Nanobody mutations at a profilin interface

The target is profilin from Cyberlindnera jadinii, possibly one domain of it: MVENELRRLVEESGILSPEGALLFSKDGVLGSYGVAKLEDFDDLRDLKLTKEGFGLYELHSYKILILAKGNETLAVYTKSRP

The starting nanobody, numbered sequentially along the chain rather than by an antibody scheme: QVQLQESGGGLVQAGGSLRLSCAASEHTDSISALGWFRQAPGKEREFVAAIFLDFGYRYYADSVKGRFTISRDNAKRTQYLQMSSLKPEDTAVYYCAAEESNRPGVEEEDYDYWGQGTQVTVSS

Computed backbone of the complex, before any changes:
């Protein structure tokens, strides 16, 4: 996925204050932007999600919303509210 | 220290609509999620919907997706559950809840503050 397409998708989603995102499959990273680091894939790939594909996580002082659909997983990074 | 109070419950016919409200006694910046749960007679309390405030993300149980909408009015410290296309199986006591931790917020153990509940009865 081209970085600008991922950024636009996340910014149009209505998710508040995205600082970055990582899009990945079981085989690797498909795209990233902002504060998301490619090595975060190793921390995020095996997280337990609800049966609907939803999860919350904290990494490197960011809160991360995790949404899985089909074979793809989106991680959206935001800072905690002050 | 946060107290929650539900209102808006009542009797409604199948196919009808109802809007529940949940008012908080005070504002706190530490709340990470606002949620609704329900408990039918003889059953365990189950998750209905939540807003995860850091993300503005709304999450719904499969049984209510497309029929229920959770929302919030920050100025009034009030959250709402708009229920549409109601079915007799939606009959339950509905509870609002608030969470201060960043747990997933889909299990009742994740929530720190609870209202006393409001009855919703859907007749056929």
């Amino acid at each position: 996925m081209v970085e600008n397409e991922l950024r636009r998708l996340v910014e149009e989603s209505g998710i508040l204050s995205p600082e970055g995102a990582l899009l990945f499959s079981k085989d690797g990273v498909l795209g990233s932007y902002g504060v998301a680091k490619l090595e975060d894939f190793d921390d995020l790939r095996d997280l337990k999600l609800t049966k609907e594909g939803f999860g919350l996580y904290e990494l490197h002082s960011y809160k991360i919303l995790i949404l899985a659909k089909g074979n793809e997983t989106l991680a959206v990074y935001t800072k905690s509210r002050p | 220290q946060v107290q929650l109070q539900e209102s808006g419950g009542g009797l409604v016919q199948a196919g009808g609509s109802l809007r529940l409200s949940c008012a908080a006694s005070e504002h706190t910046d530490s709340i990470s999620a606002l949620g609704w749960f329900r408990q039918a007679p003889g059953k365990e309390r189950e998750f209905v919907a939540a807003i995860f405030l850091d993300f503005g993300y709304r999450y719904y149980a499969d049984s209510v997706k497309g029929r229920f909408t959770i929302s919030r009015d920050n100025a009034k410290r009030t959250q709402y559950l708009q229920m549409s296309s109601l079915k007799p199986e939606d009959t339950a006591v509905y509870y609002c809840a608030a969470e201060e931790s960043n747990r997933p917020g889909v299990e009742e153990e994740d929530y720190d503050y609870w209202g006393q509940g409001t009855q919703v009865t859907v007749s056929s």

Nothing here is measured in a laboratory: every structure and every effect on binding is a computed prediction.

1. Judge the Tyr59Asn variant: does predicted binding to the target drop? Yes, it drops. In the starting nanobody, Tyr59 of CDR2 hydrogen-bonds to the target's Thr50 and Glu52 and rests against its Glu52 and Phe54. Asparagine only grazes Phe54. It is polar too, but probably too short to reach the same partners. The starting design remains the template, the best design so far, on which the next variant is built.

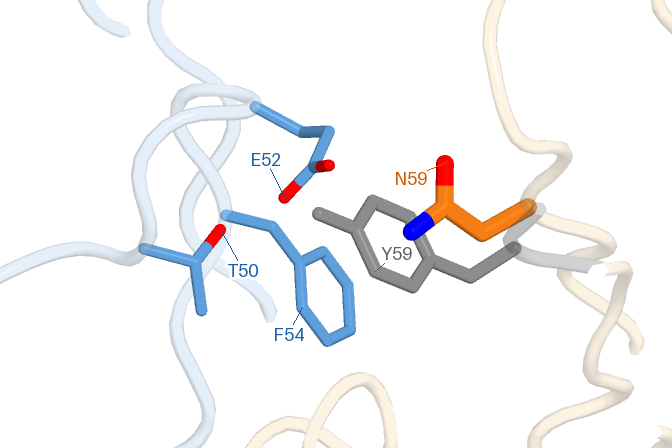
Tyr59Asn beside target Thr50, Glu52 and Phe54, with the old side chain gray, the new one orange and the target's residues blue. The close-ups each come from a single predicted structure, whose polar contacts are dashed; a bond that most other predictions lack is treated as absent in the text.

2. Might the Ser32Trp + Leu53Thr variant be expected to bind the target more poorly? No; binding should be similar. In CDR1, Ser32 only brushes the target's Arg81, whereas tryptophan lies against its Leu56, Glu58 and Lys63. In CDR2, Leu53 contributes little contact and threonine nothing steady. CDR3 gains packing, but the nanobody's Ile31 and Asp54 lose their bonds to target Arg81, and its Tyr59 the bond to target Thr50. Gains and losses may cancel, and the template stays.

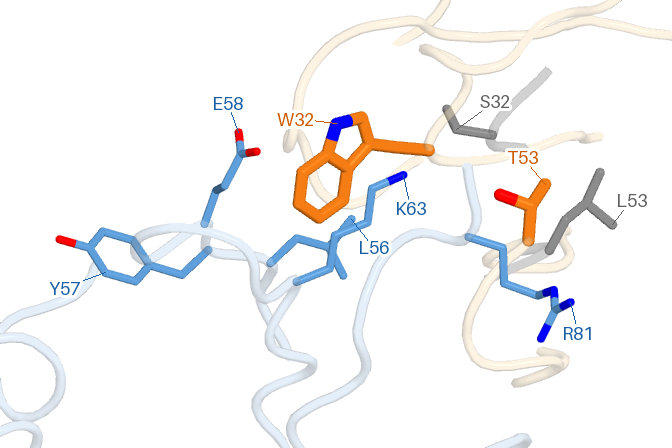
Ser32Trp + Leu53Thr with target Leu56, Tyr57, Glu58, Lys63 and Arg81.

3. Does Tyr57Met favour predicted binding or disfavour it? It strongly disfavours it. The nanobody's Tyr57, in CDR2, sits against the target's Phe54, Leu65 and Leu67, a hydrophobic patch on its strands. With methionine, no reliable bound arrangement emerges. Greasiness alone seems insufficient here: a broad, rigid ring may supply a fit that a flexible chain cannot. Tyr57 is kept.

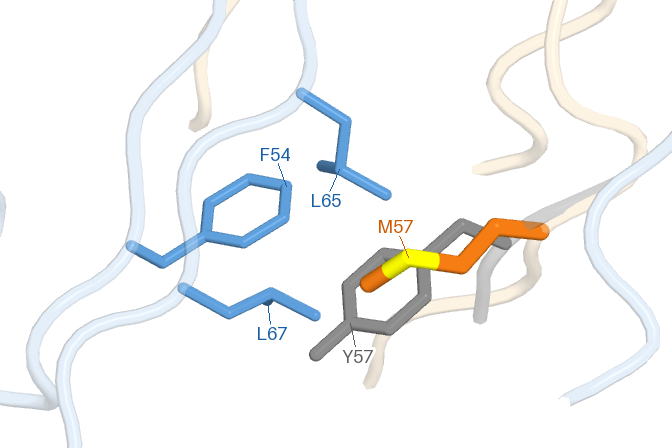
Tyr57Met with target Phe54, Leu65 and Leu67.

4. Suppose someone swapped in Phe52Met + Tyr59Glu, both in CDR2. Would that be an upgrade for predicted binding? Yes, an upgrade. Met52 keeps the phenylalanine's contacts with target Phe54 and Leu56 and also reaches Leu65, perhaps because it can bend. Glu59 gives up the tyrosine's hydrogen bonds but lies against target Phe54. The surroundings shift as well: framework Phe47 meets the target's Glu52 and Phe54, CDR3's Pro104 meets the target's Tyr57, and framework Asp62 is no longer near the like charge of target Glu52. Neither mutation can be credited alone, and both enter the template.

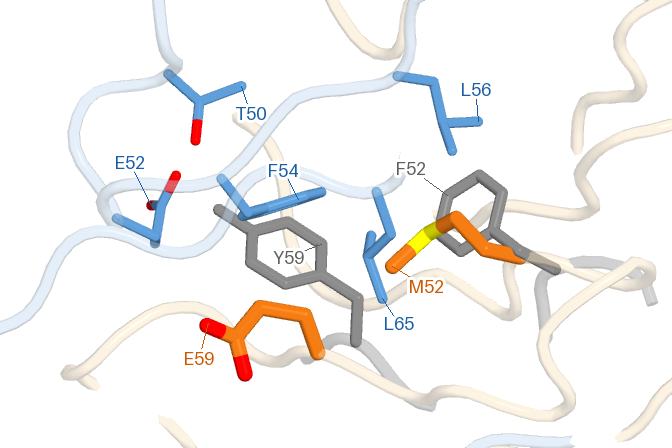
Phe52Met + Tyr59Glu with target Thr50, Glu52, Phe54, Leu56 and Leu65.

5. For the Ser101Ala variant, which way does predicted binding move? In neither direction to speak of. This CDR3 residue hydrogen-bonds to the target's Lys63 through its backbone, and alanine does the same. The serine hydroxyl therefore appears dispensable. With nothing gained, the template keeps Ser101.

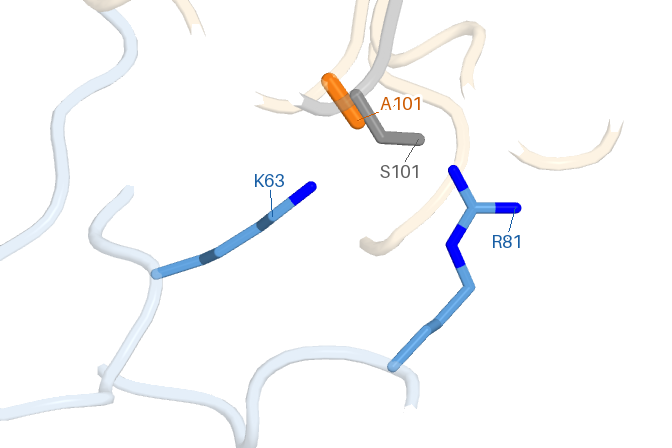
Ser101Ala with target Lys63 and Arg81.

6. The Asp54Gln variant and the template are predicted to bind about equally: true or false? False; the variant should bind far worse. Asp54, in CDR2, nestles against the target's Lys63 and Arg81 and forms salt bridges with them. Glutamine is longer and uncharged, and the variant finds no dependable placement on the target. The likely lesson is that this positive spot wants a compact negative partner. Asp54 stays.

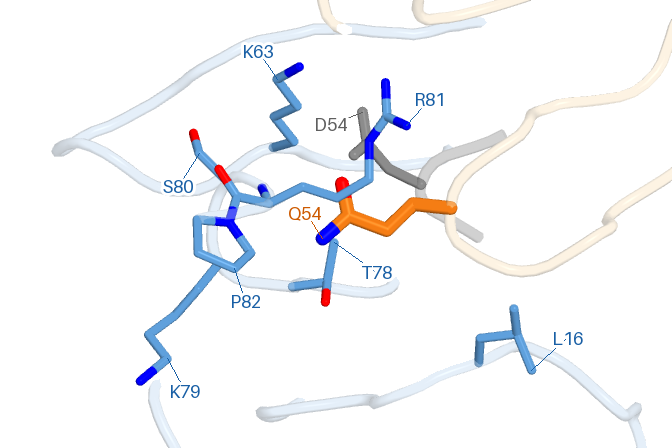
Asp54Gln, with the variant laid onto the earlier design's pose, near target residues including Lys63 and Arg81.

7. Consider the Phe55Val + Gly56Phe variant: does predicted binding drop? Yes, steeply, and the modelled complex becomes uncertain. Phe55 of CDR2 is surrounded by the target's Ile15, Leu56, Lys63, Ile64, Leu65 and Thr78, and its backbone hydrogen-bonds to that of target Leu16. Gly56 just skims Leu16. Valine could leave much of the ring's space empty, while a new ring next door could crowd the loop. The pair does not tell us which matters more, and neither is kept.

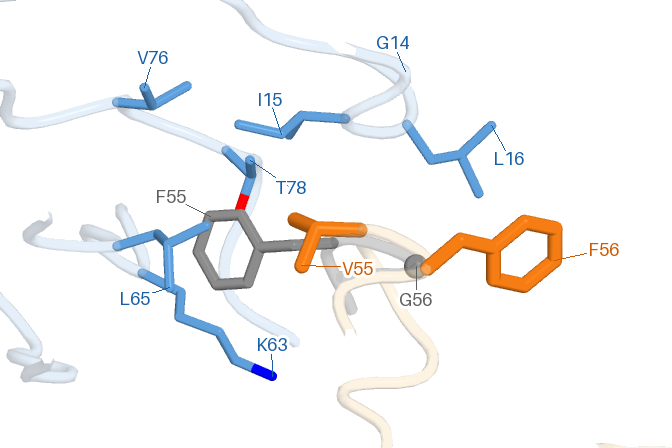
Phe55Val + Gly56Phe near target residues including Ile15, Leu16, Lys63, Leu65 and Thr78.

8. Might the Asp29Gly + Tyr57Pro variant be expected to bind more poorly? Yes, much poorer binding is expected, with no trustworthy docking. In the template, CDR1's Asp29 makes a backbone hydrogen bond to the target's Arg81, and the nanobody's Tyr57 now covers target Ile15, Leu65 and Leu67. Glycine could in principle keep a backbone bond, but proline removes the aromatic ring and constrains the chain. Given the methionine result, position 57 is the likelier culprit, though this pair cannot prove it. The template is unchanged.

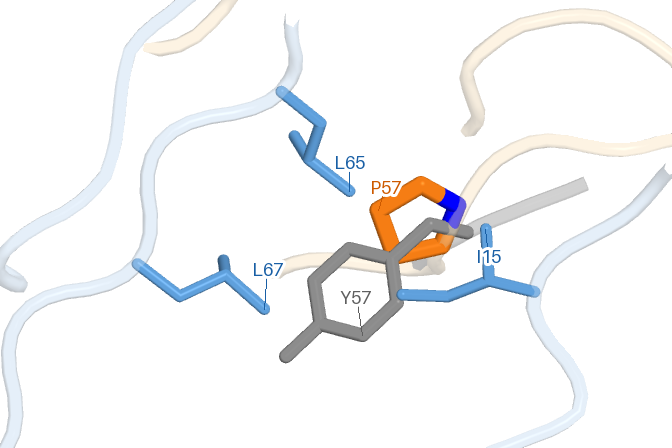
Tyr57Pro, with the variant laid onto the earlier design's pose, beside target Ile15, Leu65 and Leu67.

9. Does Gly105Lys favour binding or disfavour it in the prediction? It disfavours it. Gly105, in CDR3, shares a backbone-to-backbone hydrogen bond with the target's Leu56. Lysine loses that bond and makes only glancing contact, and the nanobody's Ile31 also loses its backbone bond to target Arg81. A long, charged side chain may be a poor neighbour for this hydrophobic strand residue. Glycine remains.

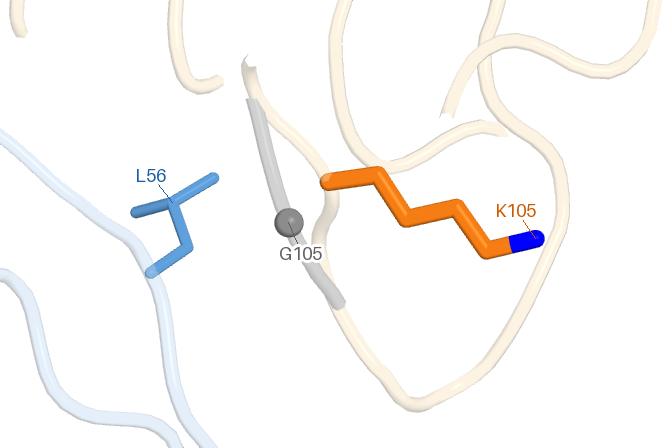
Gly105Lys beside target Leu56.

10. Suppose Gly56Asn were swapped in. Would predicted binding be upgraded? Yes, it would. Where the glycine in CDR2 hardly reaches the target's Leu16, asparagine settles against it. A modest side chain seems to fill unused space beside the nanobody's Phe55. The bond from its Ile31 to target Arg81 disappears here too, so that bond is apparently not essential. Asn56 joins the template.

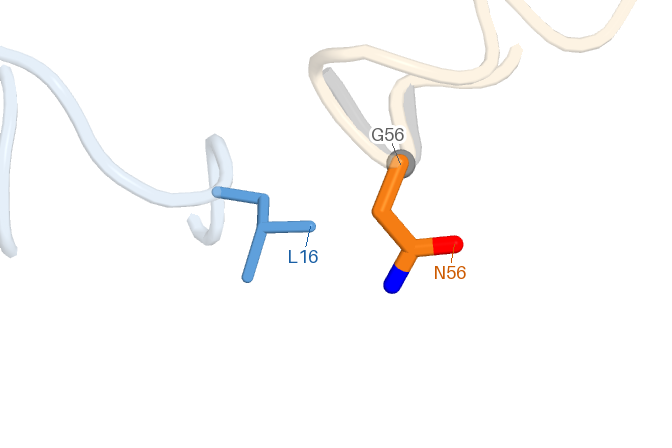
Gly56Asn beside target Leu16.

11. For the Arg58Thr variant, what is the direction of any change in predicted binding? There is no clear change. Although position 58 lies in CDR2 between residues that touch the target, neither arginine nor threonine makes lasting contact. That probably explains why so different a size and charge matter so little. The template retains Arg58.

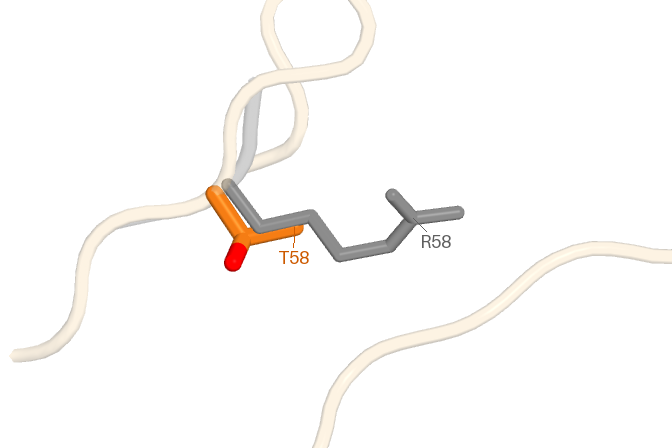
Arg58Thr, with no target residue close enough to be drawn.

12. Someone claims that the Glu59Asn variant and the template are predicted to bind about equally. True or false? False; the variant is expected to bind far worse. Both side chains touch the target's Phe54, and the visible loss is elsewhere, as the nanobody's Met52 parts from target Leu65. These contacts hardly explain so large a fall. Still, asparagine has now fared worse than both tyrosine and glutamate here, which suggests that a longer side chain helps. Glu59 stays.

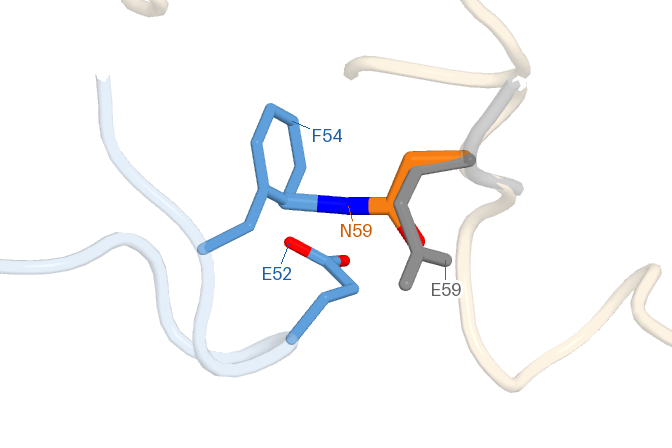
Glu59Asn with target Glu52 and Phe54.

13. Judge the Pro104Ser variant: does modelled binding drop? Yes, sharply. Pro104 of CDR3 lies along the target's Leu56, Tyr57 and Glu58. Serine only skims Phe54, Gly55 and Leu56, and the nanobody's Val106 loses its hold on target Leu56, although its Asn102 gains contact with target Lys63. Proline probably provides both a nonpolar surface and a stiff bend that positions its neighbours. It is kept.

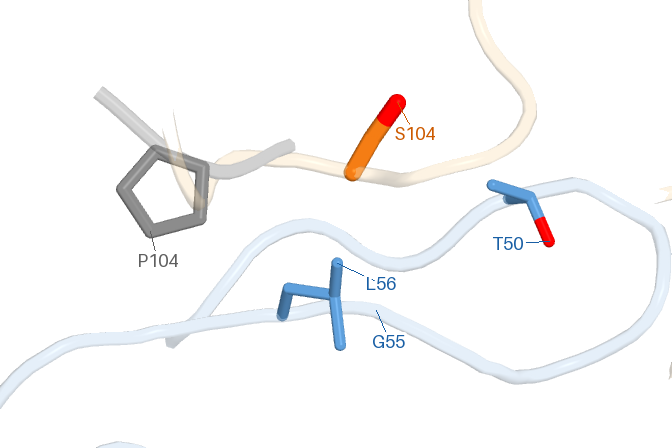
Pro104Ser, with the old binder laid onto the new pose, beside target Thr50, Gly55 and Leu56.

14. Might the Asp54Glu + Ser101Arg variant be expected to bind more poorly? Yes, poorer binding is expected. Glu54 preserves the salt bridge to the target's Lys63 but loses the aspartate's snug contact with Lys63 and Arg81. Ser101 now only brushes the target, while Arg101 makes a backbone bond to Lys63 and presses against target Arg81, positive against positive. The looser fit, the repulsion or both could be responsible. Neither mutation is adopted.

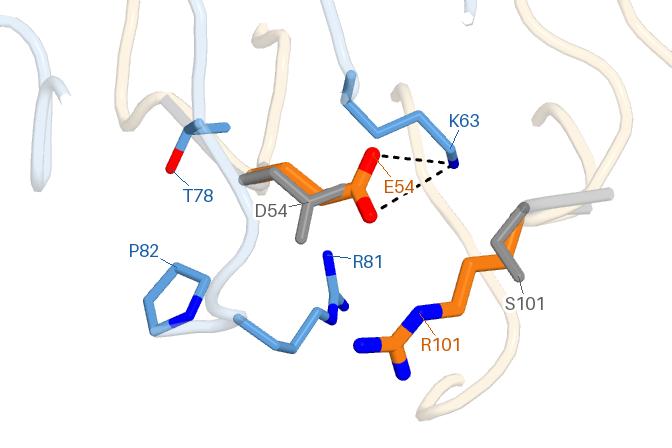
Asp54Glu + Ser101Arg with target Lys63, Thr78, Arg81 and Pro82.

15. Does Val106Trp favour or disfavour predicted binding? It disfavours it heavily. Val106, in CDR3, fits against the target's Thr50, Phe54, Gly55 and Leu56. Tryptophan, for all its extra surface, retains only Gly55 and Leu56. The site seems shaped for a compact hydrophobic group, with no useful place for a large ring. Valine stays.

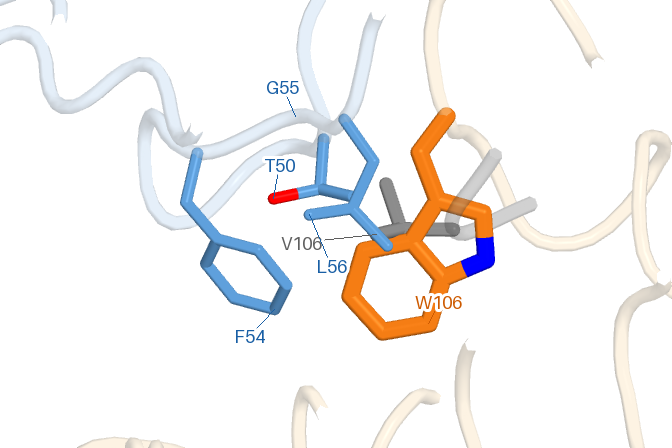
Val106Trp with target Thr50, Phe54, Gly55 and Leu56.

16. Suppose someone swapped in Gly105Ile. Would that be a predicted upgrade? No, more of a wash. In the current template, Gly105 is only loosely in touch with the target's Leu56. Isoleucine leans on that leucine and hydrogen-bonds to it backbone to backbone, yet the added contact brings no evident benefit. The position can evidently accept a side chain, so lysine's trouble may lie in its charge or length. The template keeps glycine.

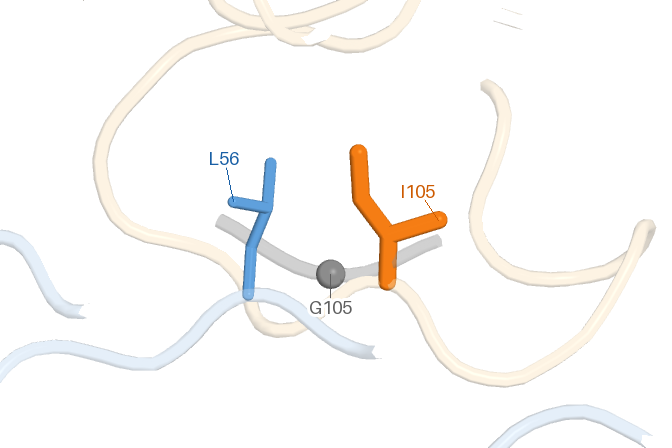
Gly105Ile beside target Leu56.

17. For the Asp54Ile + Ser101Gln variant, which way does predicted binding go? Downward, a long way, and no convincing complex is modelled. Isoleucine cannot replace Asp54's salt bridge to the target's Lys63, and it puts a greasy group where Lys63 and Arg81 lie. Ser101 has only faint contact with target Glu58 and Lys63 to lose. The glutamine's part is not isolated, but the result echoes the earlier removal of charge at position 54. Both original residues remain.

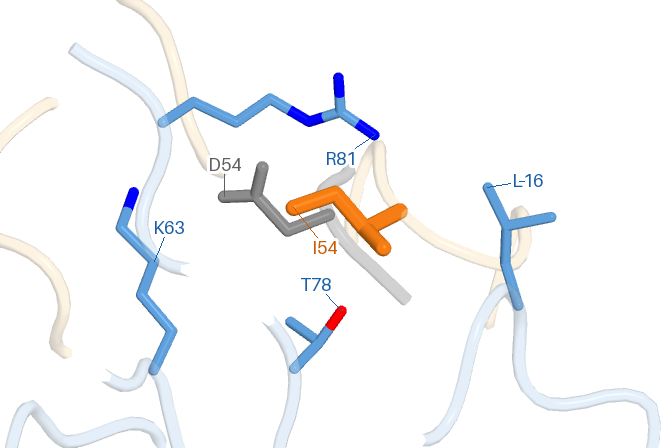
Asp54Ile, with the variant laid onto the earlier design's pose, near target Leu16, Lys63, Thr78 and Arg81.

18. The Ser32Asn variant and the template are predicted to bind about equally: true or false? False; the variant should bind better. Ser32, in CDR1, scarcely reaches the target's Lys63, whereas asparagine hydrogen-bonds to it. The slightly longer side chain probably brings its amide oxygen within range of the lysine's amino group, adding a partner for a residue already held by the nanobody's Asp54. Asn32 is carried forward.

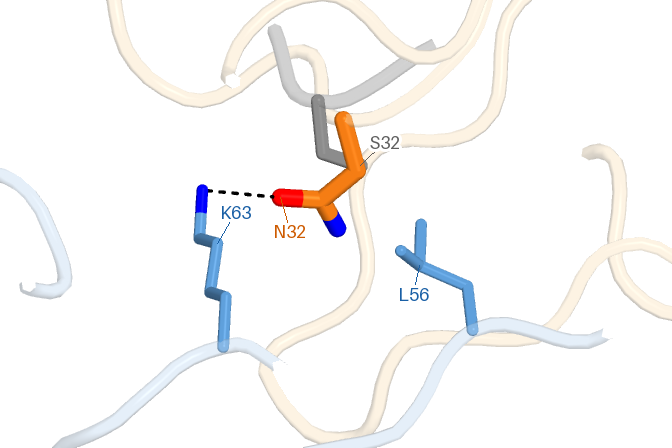
Ser32Asn with target Leu56 and Lys63.

The best design overall carries Ser32Asn + Phe52Met + Gly56Asn + Tyr59Glu. Its interface is modelled with confidence, and it is predicted to bind far better than the starting nanobody.

Its sequence is: QVQLQESGGGLVQAGGSLRLSCAASEHTDSINALGWFRQAPGKEREFVAAIMLDFNYREYADSVKGRFTISRDNAKRTQYLQMSSLKPEDTAVYYCAAEESNRPGVEEEDYDYWGQGTQVTVSS

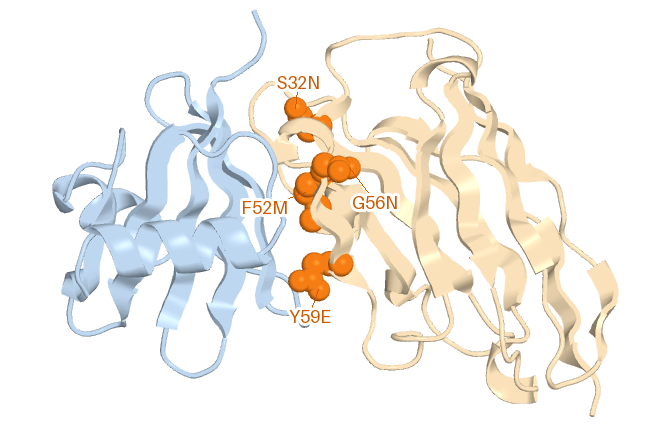
The whole final complex, with the target pale blue, the binder pale orange and the side chains that differ from the start as orange spheres.

So what does this target want from a binder? The predictions favour close coverage of its hydrophobic strand residues Phe54, Leu56, Leu65 and Leu67, along with Ile15 and Leu16 in a nearby loop. CDR2 does most of this work, with aromatic rings at 55 and 57 and a modest asparagine at 56. Methionine at 52 and glutamate at 59 are favoured as a pair, with framework Phe47 also reaching target Phe54. In CDR3, the predictions favour a rigid proline at 104 and a compact valine at 106 along the target's strand from Phe54 to Glu58, while Glu107 hydrogen-bonds to the backbone of target Thr50. The target's Lys63 is best served by a short acid at nanobody position 54 and a hydrogen-bonding asparagine at 32.

On the nanobody, the predictions tolerate threonine at 58, alanine at 101 and isoleucine at 105, without rewarding them. They argue against removing the charge at 54, the ring at 57 or the proline at 104, and against asparagine at 59, lysine at 105 and a bulky ring at 106. Shrinking Phe55, placing a ring at 56, lengthening the acid at 54 and setting an arginine beside the target's Arg81 also look unfavourable, though each is seen only alongside another mutation.